# Mutating a minibinder against a Rothia winged helix-turn-helix regulator

The target was a winged helix-turn-helix transcriptional regulator from Rothia.

Target sequence: MTQSHHADRHKNSAEANTDHADHTAHVHEAPASAPLFEGSGPKDWEEQFGPSVAIFSALANPLRLAIAHHLVHRPHSVSELHTCLGISQPLASHHLRILREAHVIDREQHGRTTIYRLKDHHISHIVTDVHEHMREHHAD

Starting binder sequence: PSFMERAKEVFAEAMERLEPGGEIEDALTDEELEELKQRHREFLRQAGVPENVTDDQLEEGVLDYLNWLIAAR

The two are predicted to dock like this:
């Protein structure tokens, strides 16, 4: 969204000269070519991007996104999450399963307590960046 | 009774049957597990979860709740 914030004067993109700019953090000249996915037809797209879509599908829910946001800060047990979010344990457990099956989070057993954490830093950046994007666009 | 209310009743009886070192699922009768899965399905429906929850997901949710009750003791 922010890449389209300014119409720019470069001949091939909205802000093609920004890789040399004064640190307007969101404007970069795109690489001459990003790696292209291989394949043709709808099945090749689905196979190549299906797992990524599953991640976004798992995050396409306010409660699941709130869960992931808490996990950006530190790992949590289901007891901590359901309490912080004001929902029952069975509902929290259900949504945690959705996130885990989509490979958004991992769980680890510590004694009798299960601890949940984000899968990796890539997921952390996705969750953080979308949250910051919305904060910068304060709809009045 | 709600899923959670009925699950706590079943939990109390299952804990009396649970062998040392055993798993809670081994202490449930088939009738108890099936009843809790159906109540869990209804609970999720009332909470707005789509109805395409599989039987295995219902069982996992039931066992997650019962194991959570064990940890809370």
């Amino acid at each position: 969204m922010t890449q389209s914030h300014h119409a720019d004067r470069h001949k091939n993109s909205a802000e093609a000269n920004t890789d040399h700019a004064d640190h307007t953090a969101h404007v970069h000249e795109a690489p001459a070519s990003a790696p292209l996915f291989e394949g043709s037809g709808p099945k090749d797209w689905e196979e190549q991007f299906g797992p990524s879509v599953a991640i976004f599908s798992a995050l396409a829910n306010p409660l699941r996104l709130a869960i992931a946001h808490h996990l950006v800060h530190r790992p949590h047990s289901v007891s901590e999450l359901h309490t912080c979010l004001g929902i029952s344990q069975p509902l929290a457990s259900h949504h945690l399963r959705i996130l885990r099956e989509a490979h958004v989070i991992d769980r680890e057993q510590h004694g009798r307590t299960t601890i949940y954490r984000l899968k990796d830093h890539h997921i952390s950046h996705i969750v953080t960046d979308v949250h910051e994007h919305m904060r910068e666009h304060h709809a009045d | 009774p709600s899923f959670m209310e009925r699950a706590k009743e079943v939990f109390a009886e299952a804990m009396e049957r649970l062998e040392p070192g055993g798993e809670i699922e081994d202490a449930l009768t088939d009738e108890e597990l099936e009843e809790l899965k159906q109540r869990h399905r209804e609970f999720l429906r009332q909470a707005g979860v789509p109805e395409n929850v599989t039987d295995d997901q219902l069982e996992e949710g039931v066992l997650d709740y019962l194991n959570w009750l064990i940890a809370a003791r």

All structures and binding effects described here were computed, not observed in experiments.

## The binder's third helix

The first step changed phenylalanine 43 to methionine, glutamate 60 to glutamine and tryptophan 68 to phenylalanine, which together likely disfavored complex formation. In the starting binder, Phe43 on the second helix rested on the target's Pro90 and Leu91. On the third helix, Glu60 formed a salt bridge with the target's Arg100, while Trp68 hydrogen-bonded to its Ser79 and lay against His82 and Gln89. The variant could not be placed reliably on the target and was dropped. It had given up a ring, a charge and a hydrogen-bond donor at once, so no single loss could be blamed.

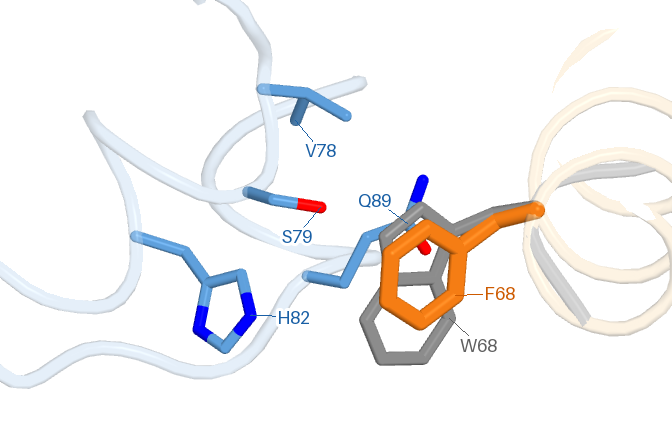
Tryptophan 68 (gray) to phenylalanine (orange), overlaid on the earlier pose beside the target's Val78, Ser79, His82 and Gln89 (blue). These views use one predicted model apiece and draw its polar contacts as dashes; only those that persist from model to model count as bonds in the text.

The next step examined glutamine 57 to glutamate. Binding was predicted to improve, and this became the best design so far. The binder's Gln57 had leaned on the target's Arg97 and hydrogen-bonded to its Glu101. Glu57 stayed against Arg97 but traded the hydrogen bond for a like charge near Glu101. Attraction to the positive arginine may have outweighed that repulsion.

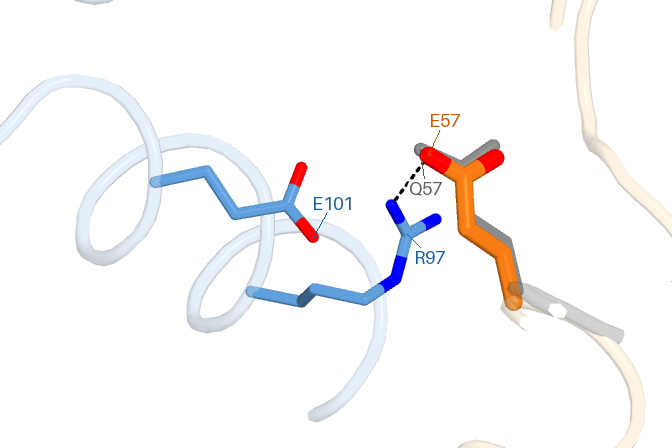
Glutamine 57 to glutamate, with the target's Arg97 and Glu101.

Tryptophan 68 to glutamine, within the binding region, was predicted to disfavor binding strongly and was not kept. The binder's Trp68 had hydrogen-bonded to the target's Ser79 and packed against its Gln89, whereas the variant had no dependable bound structure. Glutamine can form hydrogen bonds but offers much less surface, which this version of the interface perhaps could not spare.

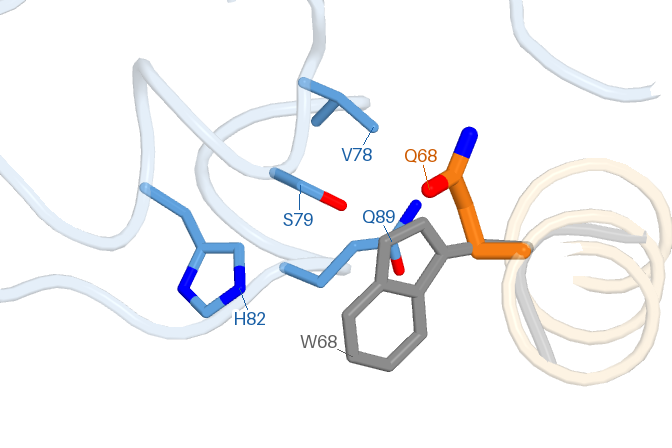
Tryptophan 68 to glutamine, overlaid on the earlier pose near the target's Val78, Ser79, His82 and Gln89.

## The second helix and the loop after it

With histidine 40 changed to phenylalanine, the binder was likely looser than the best design so far, so the variant was set aside. Both rings only grazed the target's Pro90 from the second helix, leaving the greasier one little to gain. Elsewhere, the binder's Glu51 acquired a salt bridge with the target's Arg64, while the bridge from Glu60 to the target's Arg100 disappeared. That exchange may have been a poor one.

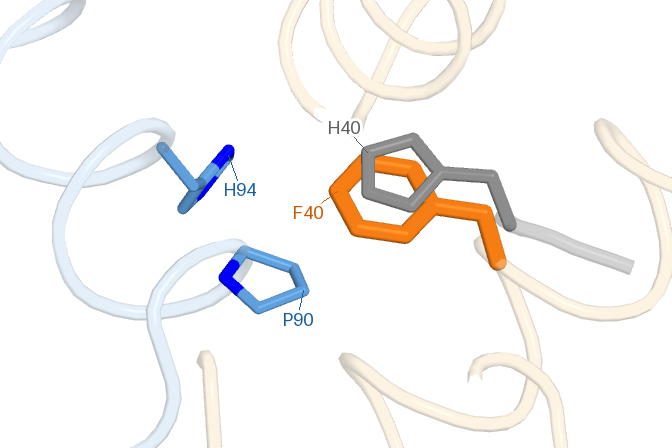
Histidine 40 to phenylalanine, with the target's Pro90 and His94.

Valine 53 to threonine likely left complex formation about the same, and valine was retained. The two side chains have similar shapes, and each just brushed the target's His94 from the binder's loop. Such a peripheral position plausibly tolerated a hydroxyl in place of a methyl. The binder's Ala71 also lost its packing against the target's Arg112, at no evident cost.

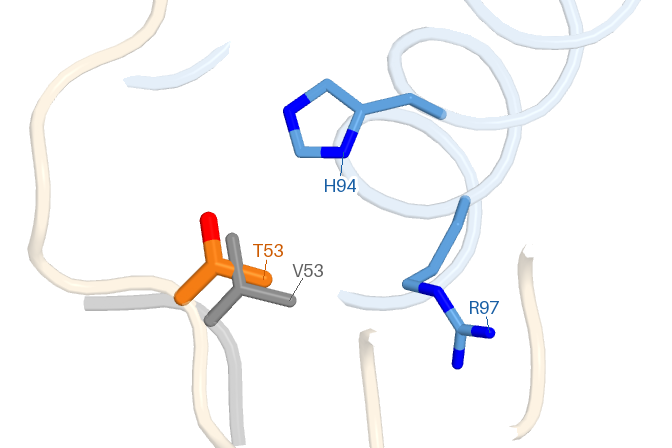
Valine 53 to threonine, with the target's His94 and Arg97.

Phenylalanine 3 to tyrosine, phenylalanine 43 to glycine and alanine 47 to lysine were examined together. Predicted binding fell sharply, and all three were discarded. The binder's Phe3, on the first helix, had touched the target's Pro90, Ala47 its Leu91, and Phe43 both. No convincing pose emerged for the variant. Adding a hydroxyl and a charge while deleting a ring probably suited this nonpolar patch poorly, and glycine also tends to destabilize helices, though the effects could not be separated.

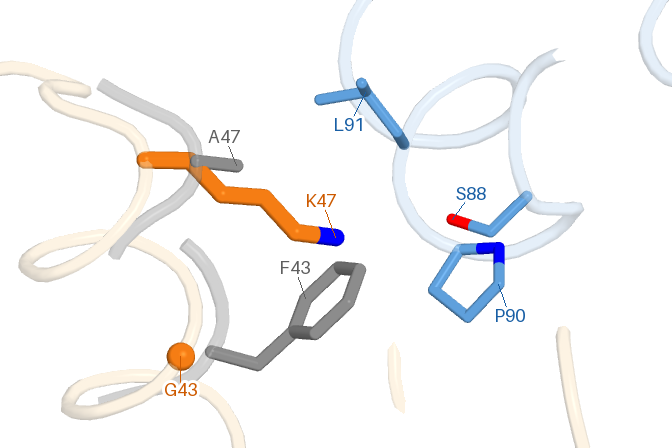
Phenylalanine 43 to glycine and alanine 47 to lysine, overlaid on the earlier pose near the target's Ser88, Pro90 and Leu91.

At the binding face of the second helix, leucine 44 to asparagine strongly disfavored modelled binding and was rejected. The binder's Leu44 had lain against the target's His94, and without it the complex could not be modelled with confidence. Asparagine is polar and less suited to helices, so it may have compromised both the packing and the helix presenting it.

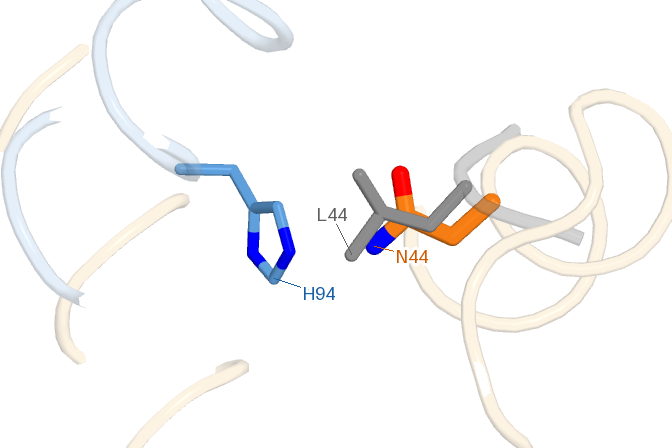
Leucine 44 to asparagine, overlaid on the earlier pose beside the target's His94.

## Around the target's Pro90 and His94

One step combined histidine 40 to phenylalanine, glycine 61 to aspartate and tryptophan 68 to glutamine. The binder was likely tighter than the best design so far and replaced it. Gly61, on the binder's third helix, had made no lasting contact. Asp61 nestled against the target's His94 and Arg97, hydrogen-bonding to the first and forming a salt bridge with the second. Phe40 now packed on the target's Pro90, which His40 had only skimmed. Gln68 gave up tryptophan's bond to the target's Ser79, but lay against its Val78 and Gln89 and hydrogen-bonded to Gln89 and Ser93. Meanwhile, the binder's Asp64 lost its bond to Ser93, and Met4 left the target's Ser88.

The mutations at 40 and 68 had each fared badly alone, so their value depended on context. Asp61 may have anchored an arrangement that suited them, but it was never introduced by itself, and the gain belonged to the combination.

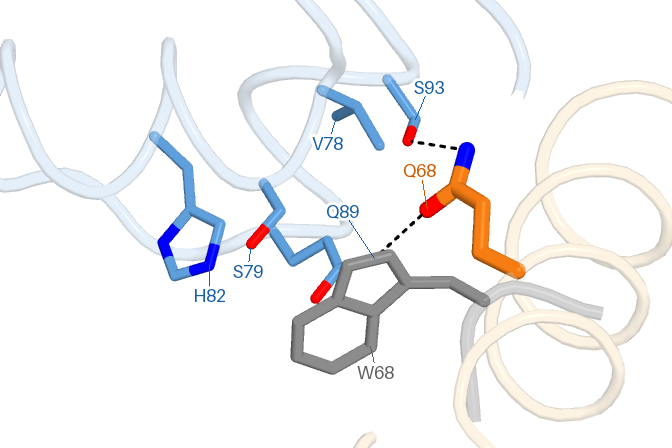
Tryptophan 68 to glutamine, with the target's Val78, Ser79, His82, Gln89 and Ser93.

Phenylalanine 3 to aspartate likely disfavored complex formation by a wide margin and was not carried forward. The binder's Phe3 had covered part of the target's Pro90, and the variant yielded no trustworthy pose. An aromatic ring complements proline's hydrocarbon ring, whereas a carboxylate would probably shed water there without finding a partner.

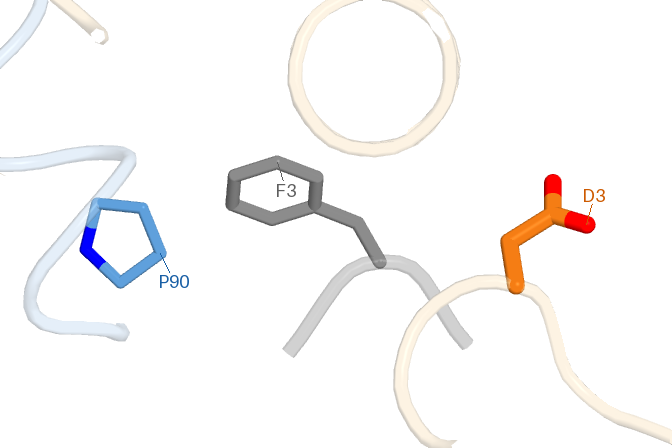
Phenylalanine 3 to aspartate, overlaid on the earlier pose beside the target's Pro90.

Valine 49 to alanine was examined next. Predicted binding was enhanced, giving a new best design so far. Val49, in the binder's loop, had pressed on the target's His94, while Ala49 only lightly touched Leu91 and His94. Lighter contact did not itself explain the gain, although a smaller side chain may have let its neighbors settle more comfortably.

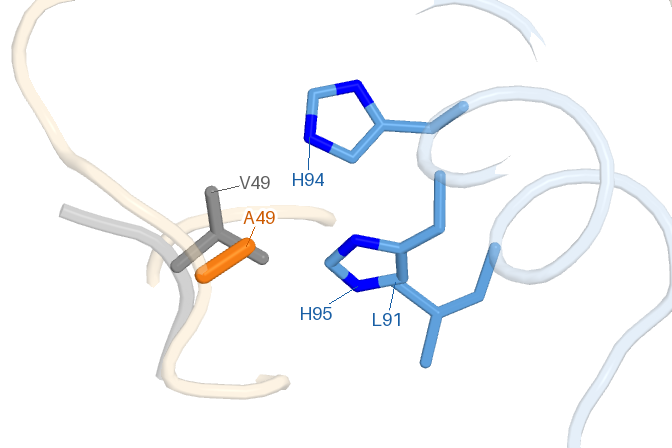
Valine 49 to alanine, with the target's Leu91, His94 and His95.

Methionine 4 to glutamate, arginine 39 to aspartate and asparagine 52 to aspartate together had a roughly neutral influence on predicted binding, and none was kept. The binder's Glu4 lay against the target's Pro90 as Met4 had, perhaps using the hydrocarbon part of its side chain. Positions 39 and 52 had no steady contact before or after. The binder's Tyr65 took over from Gln68 in packing against the target's Gln89. Added negative charge, largely away from the target, appeared to matter little.

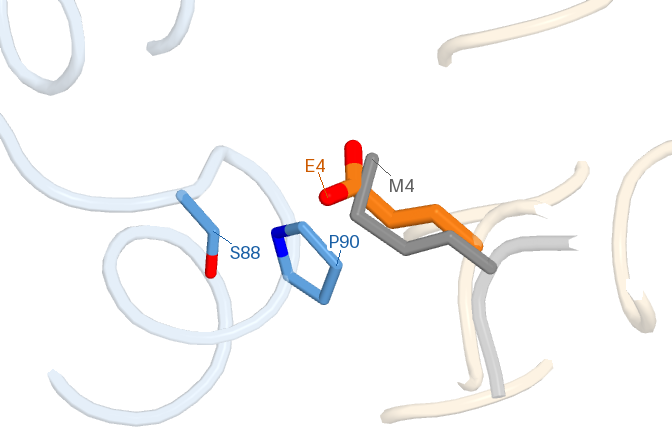
Methionine 4 to glutamate, with the target's Ser88 and Pro90.

With phenylalanine 40 changed to tyrosine, arginine 41 to lysine and phenylalanine 43 to serine, the binder was likely far looser than the best design so far, which stayed in place. The binder's Tyr40 kept its contact with the target's Pro90 and added a hydrogen bond to that residue's backbone. Ser43 still reached Pro90 but no longer Leu91, and position 41 remained out of steady contact. The whole binder shifted: its Met4 moved from Pro90 to the target's His82, Ser88 and Gln89, and its Glu60 parted from Arg97 and Arg100. Losing the ring at 43 was a plausible, though unisolated, cause.

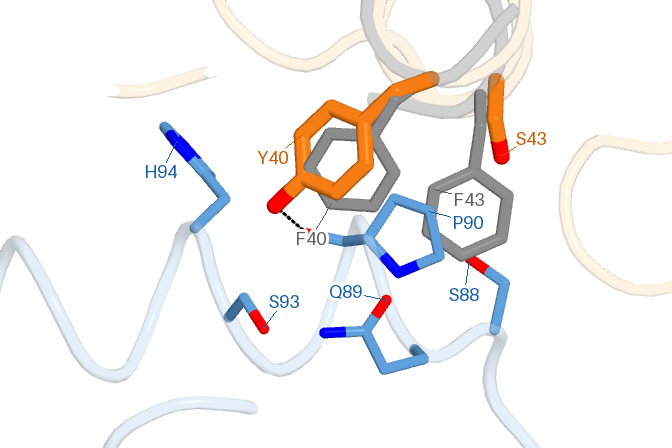
Phenylalanine 40 to tyrosine and phenylalanine 43 to serine, with the old binder overlaid on the new pose near the target's Ser88, Gln89, Pro90, Ser93 and His94.

## The binder's acidic side chains

Glutamate 60 to alanine likely disfavored complex formation greatly, so glutamate stayed. The binder's Glu60 had lain along the target's Arg97 and formed a salt bridge with Arg100, despite the like charge of nearby Glu101. Ala60 made no stable contact. Both reach and negative charge were gone, suggesting that the arginine contacts had been worth more than the repulsion cost.

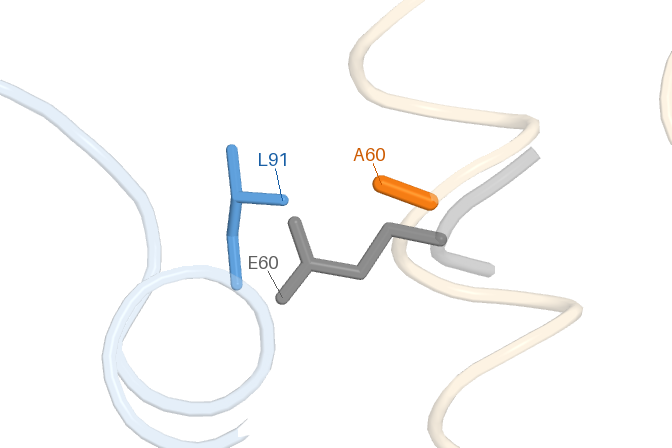
Glutamate 60 to alanine, with the old binder overlaid on the new pose and the target's Leu91 drawn.

Another step examined glutamate 31 to serine. Computed binding was greatly diminished, and the mutation was dropped. Neither residue, on the binder's second helix, steadily touched the target, yet the pose moved and the binder's Phe40 lost the target's Pro90. Direct contacts could not explain this, though an effect on the helix or on overall charge was possible.

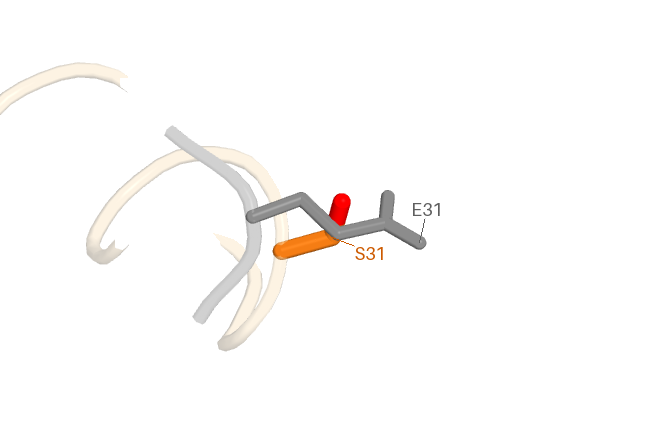
Glutamate 31 to serine, with the old binder overlaid on the new pose and no target residue near enough to draw.

Aspartate 61 to glutamate, inside the binding region, was predicted to weaken binding severely and was rejected. The binder's Asp61 had hydrogen-bonded to the target's His94 and paired with its Arg97, but the glutamate variant could not be positioned with confidence. Since the charge was unchanged, the extra methylene probably crowded the site or carried the carboxylate past its partners.

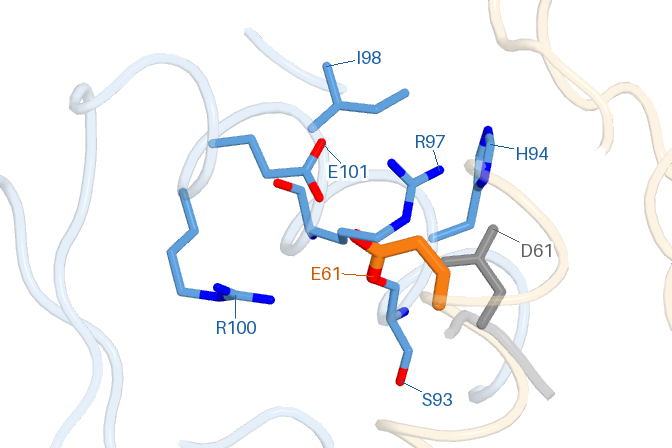
Aspartate 61 to glutamate, overlaid on the earlier pose among the target's Ser93, His94, Arg97, Ile98, Arg100 and Glu101.

With glutamate 60 changed to lysine, the binder was likely much looser than the best design so far, and the variant was discarded. No reliable pose was found. Lysine might have paired with the target's Glu101, but it also put a positive charge where Glu60 had engaged Arg97 and Arg100. Together with the alanine result, this suggested that the position needed an acid.

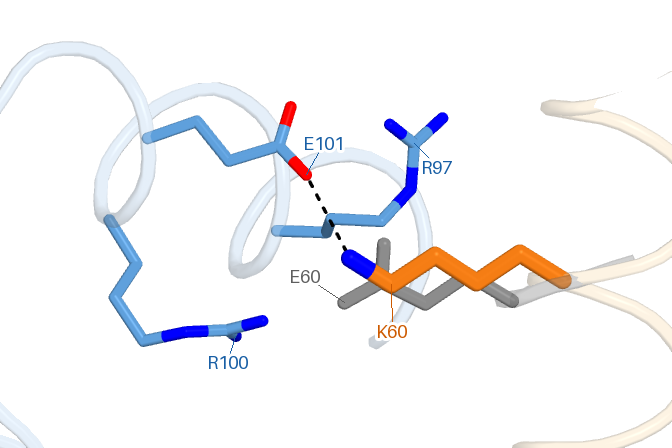
Glutamate 60 to lysine, with the target's Arg97, Arg100 and Glu101.

## The interface as a whole

The best design overall carried histidine 40 to phenylalanine, valine 49 to alanine, glutamine 57 to glutamate, glycine 61 to aspartate and tryptophan 68 to glutamine. It was predicted to bind far better than the starting design, with a confidently modelled interface.

Final binder sequence: PSFMERAKEVFAEAMERLEPGGEIEDALTDEELEELKQRFREFLRQAGAPENVTDDELEEDVLDYLNQLIAAR

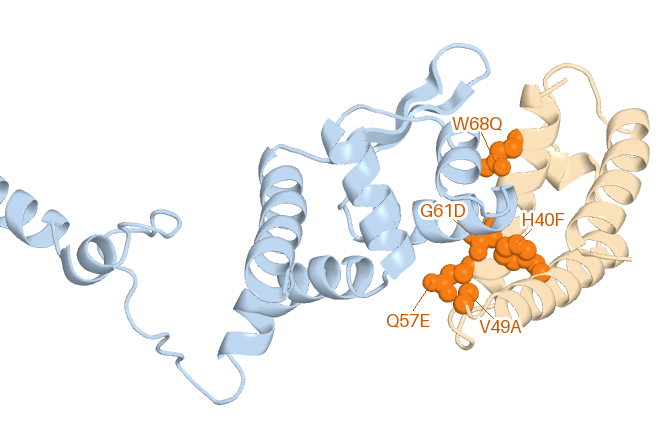
The final complex, with the target pale blue, the binder pale orange and the side chains that differed from the start as orange spheres.

The predictions favored nonpolar cover for the target's Pro90 and Leu91. The binder's Phe3, Phe40, Phe43 and Tyr65 gathered around Pro90, joined by the more tolerant position 4, while Phe43 and Ala47 met Leu91. Beside the target's His94, leucine was preferred to asparagine at 44, and alanine to valine at 49.

They also favored acids facing the target's arginines. In the final model, the binder's Glu57 and Asp61 formed salt bridges with Arg97, and Glu60 with Arg100, with position 61 calling for the shorter acid. Gln68 suited the target's polar Gln89 and Ser93, but improved the design only in company with Phe40 and Asp61. Beyond it, the backbone of the binder's Ile70, Ala71 and Arg73 hydrogen-bonded to the target's Arg112.

The changes to avoid, by these predictions, were small polar or charged replacements for Phe3 and Leu44, probably loss of the ring at 43, removal or reversal of the charge at 60, and a longer acid at 61. Glu31 was also best left in place, even though it made no steady contact with the target.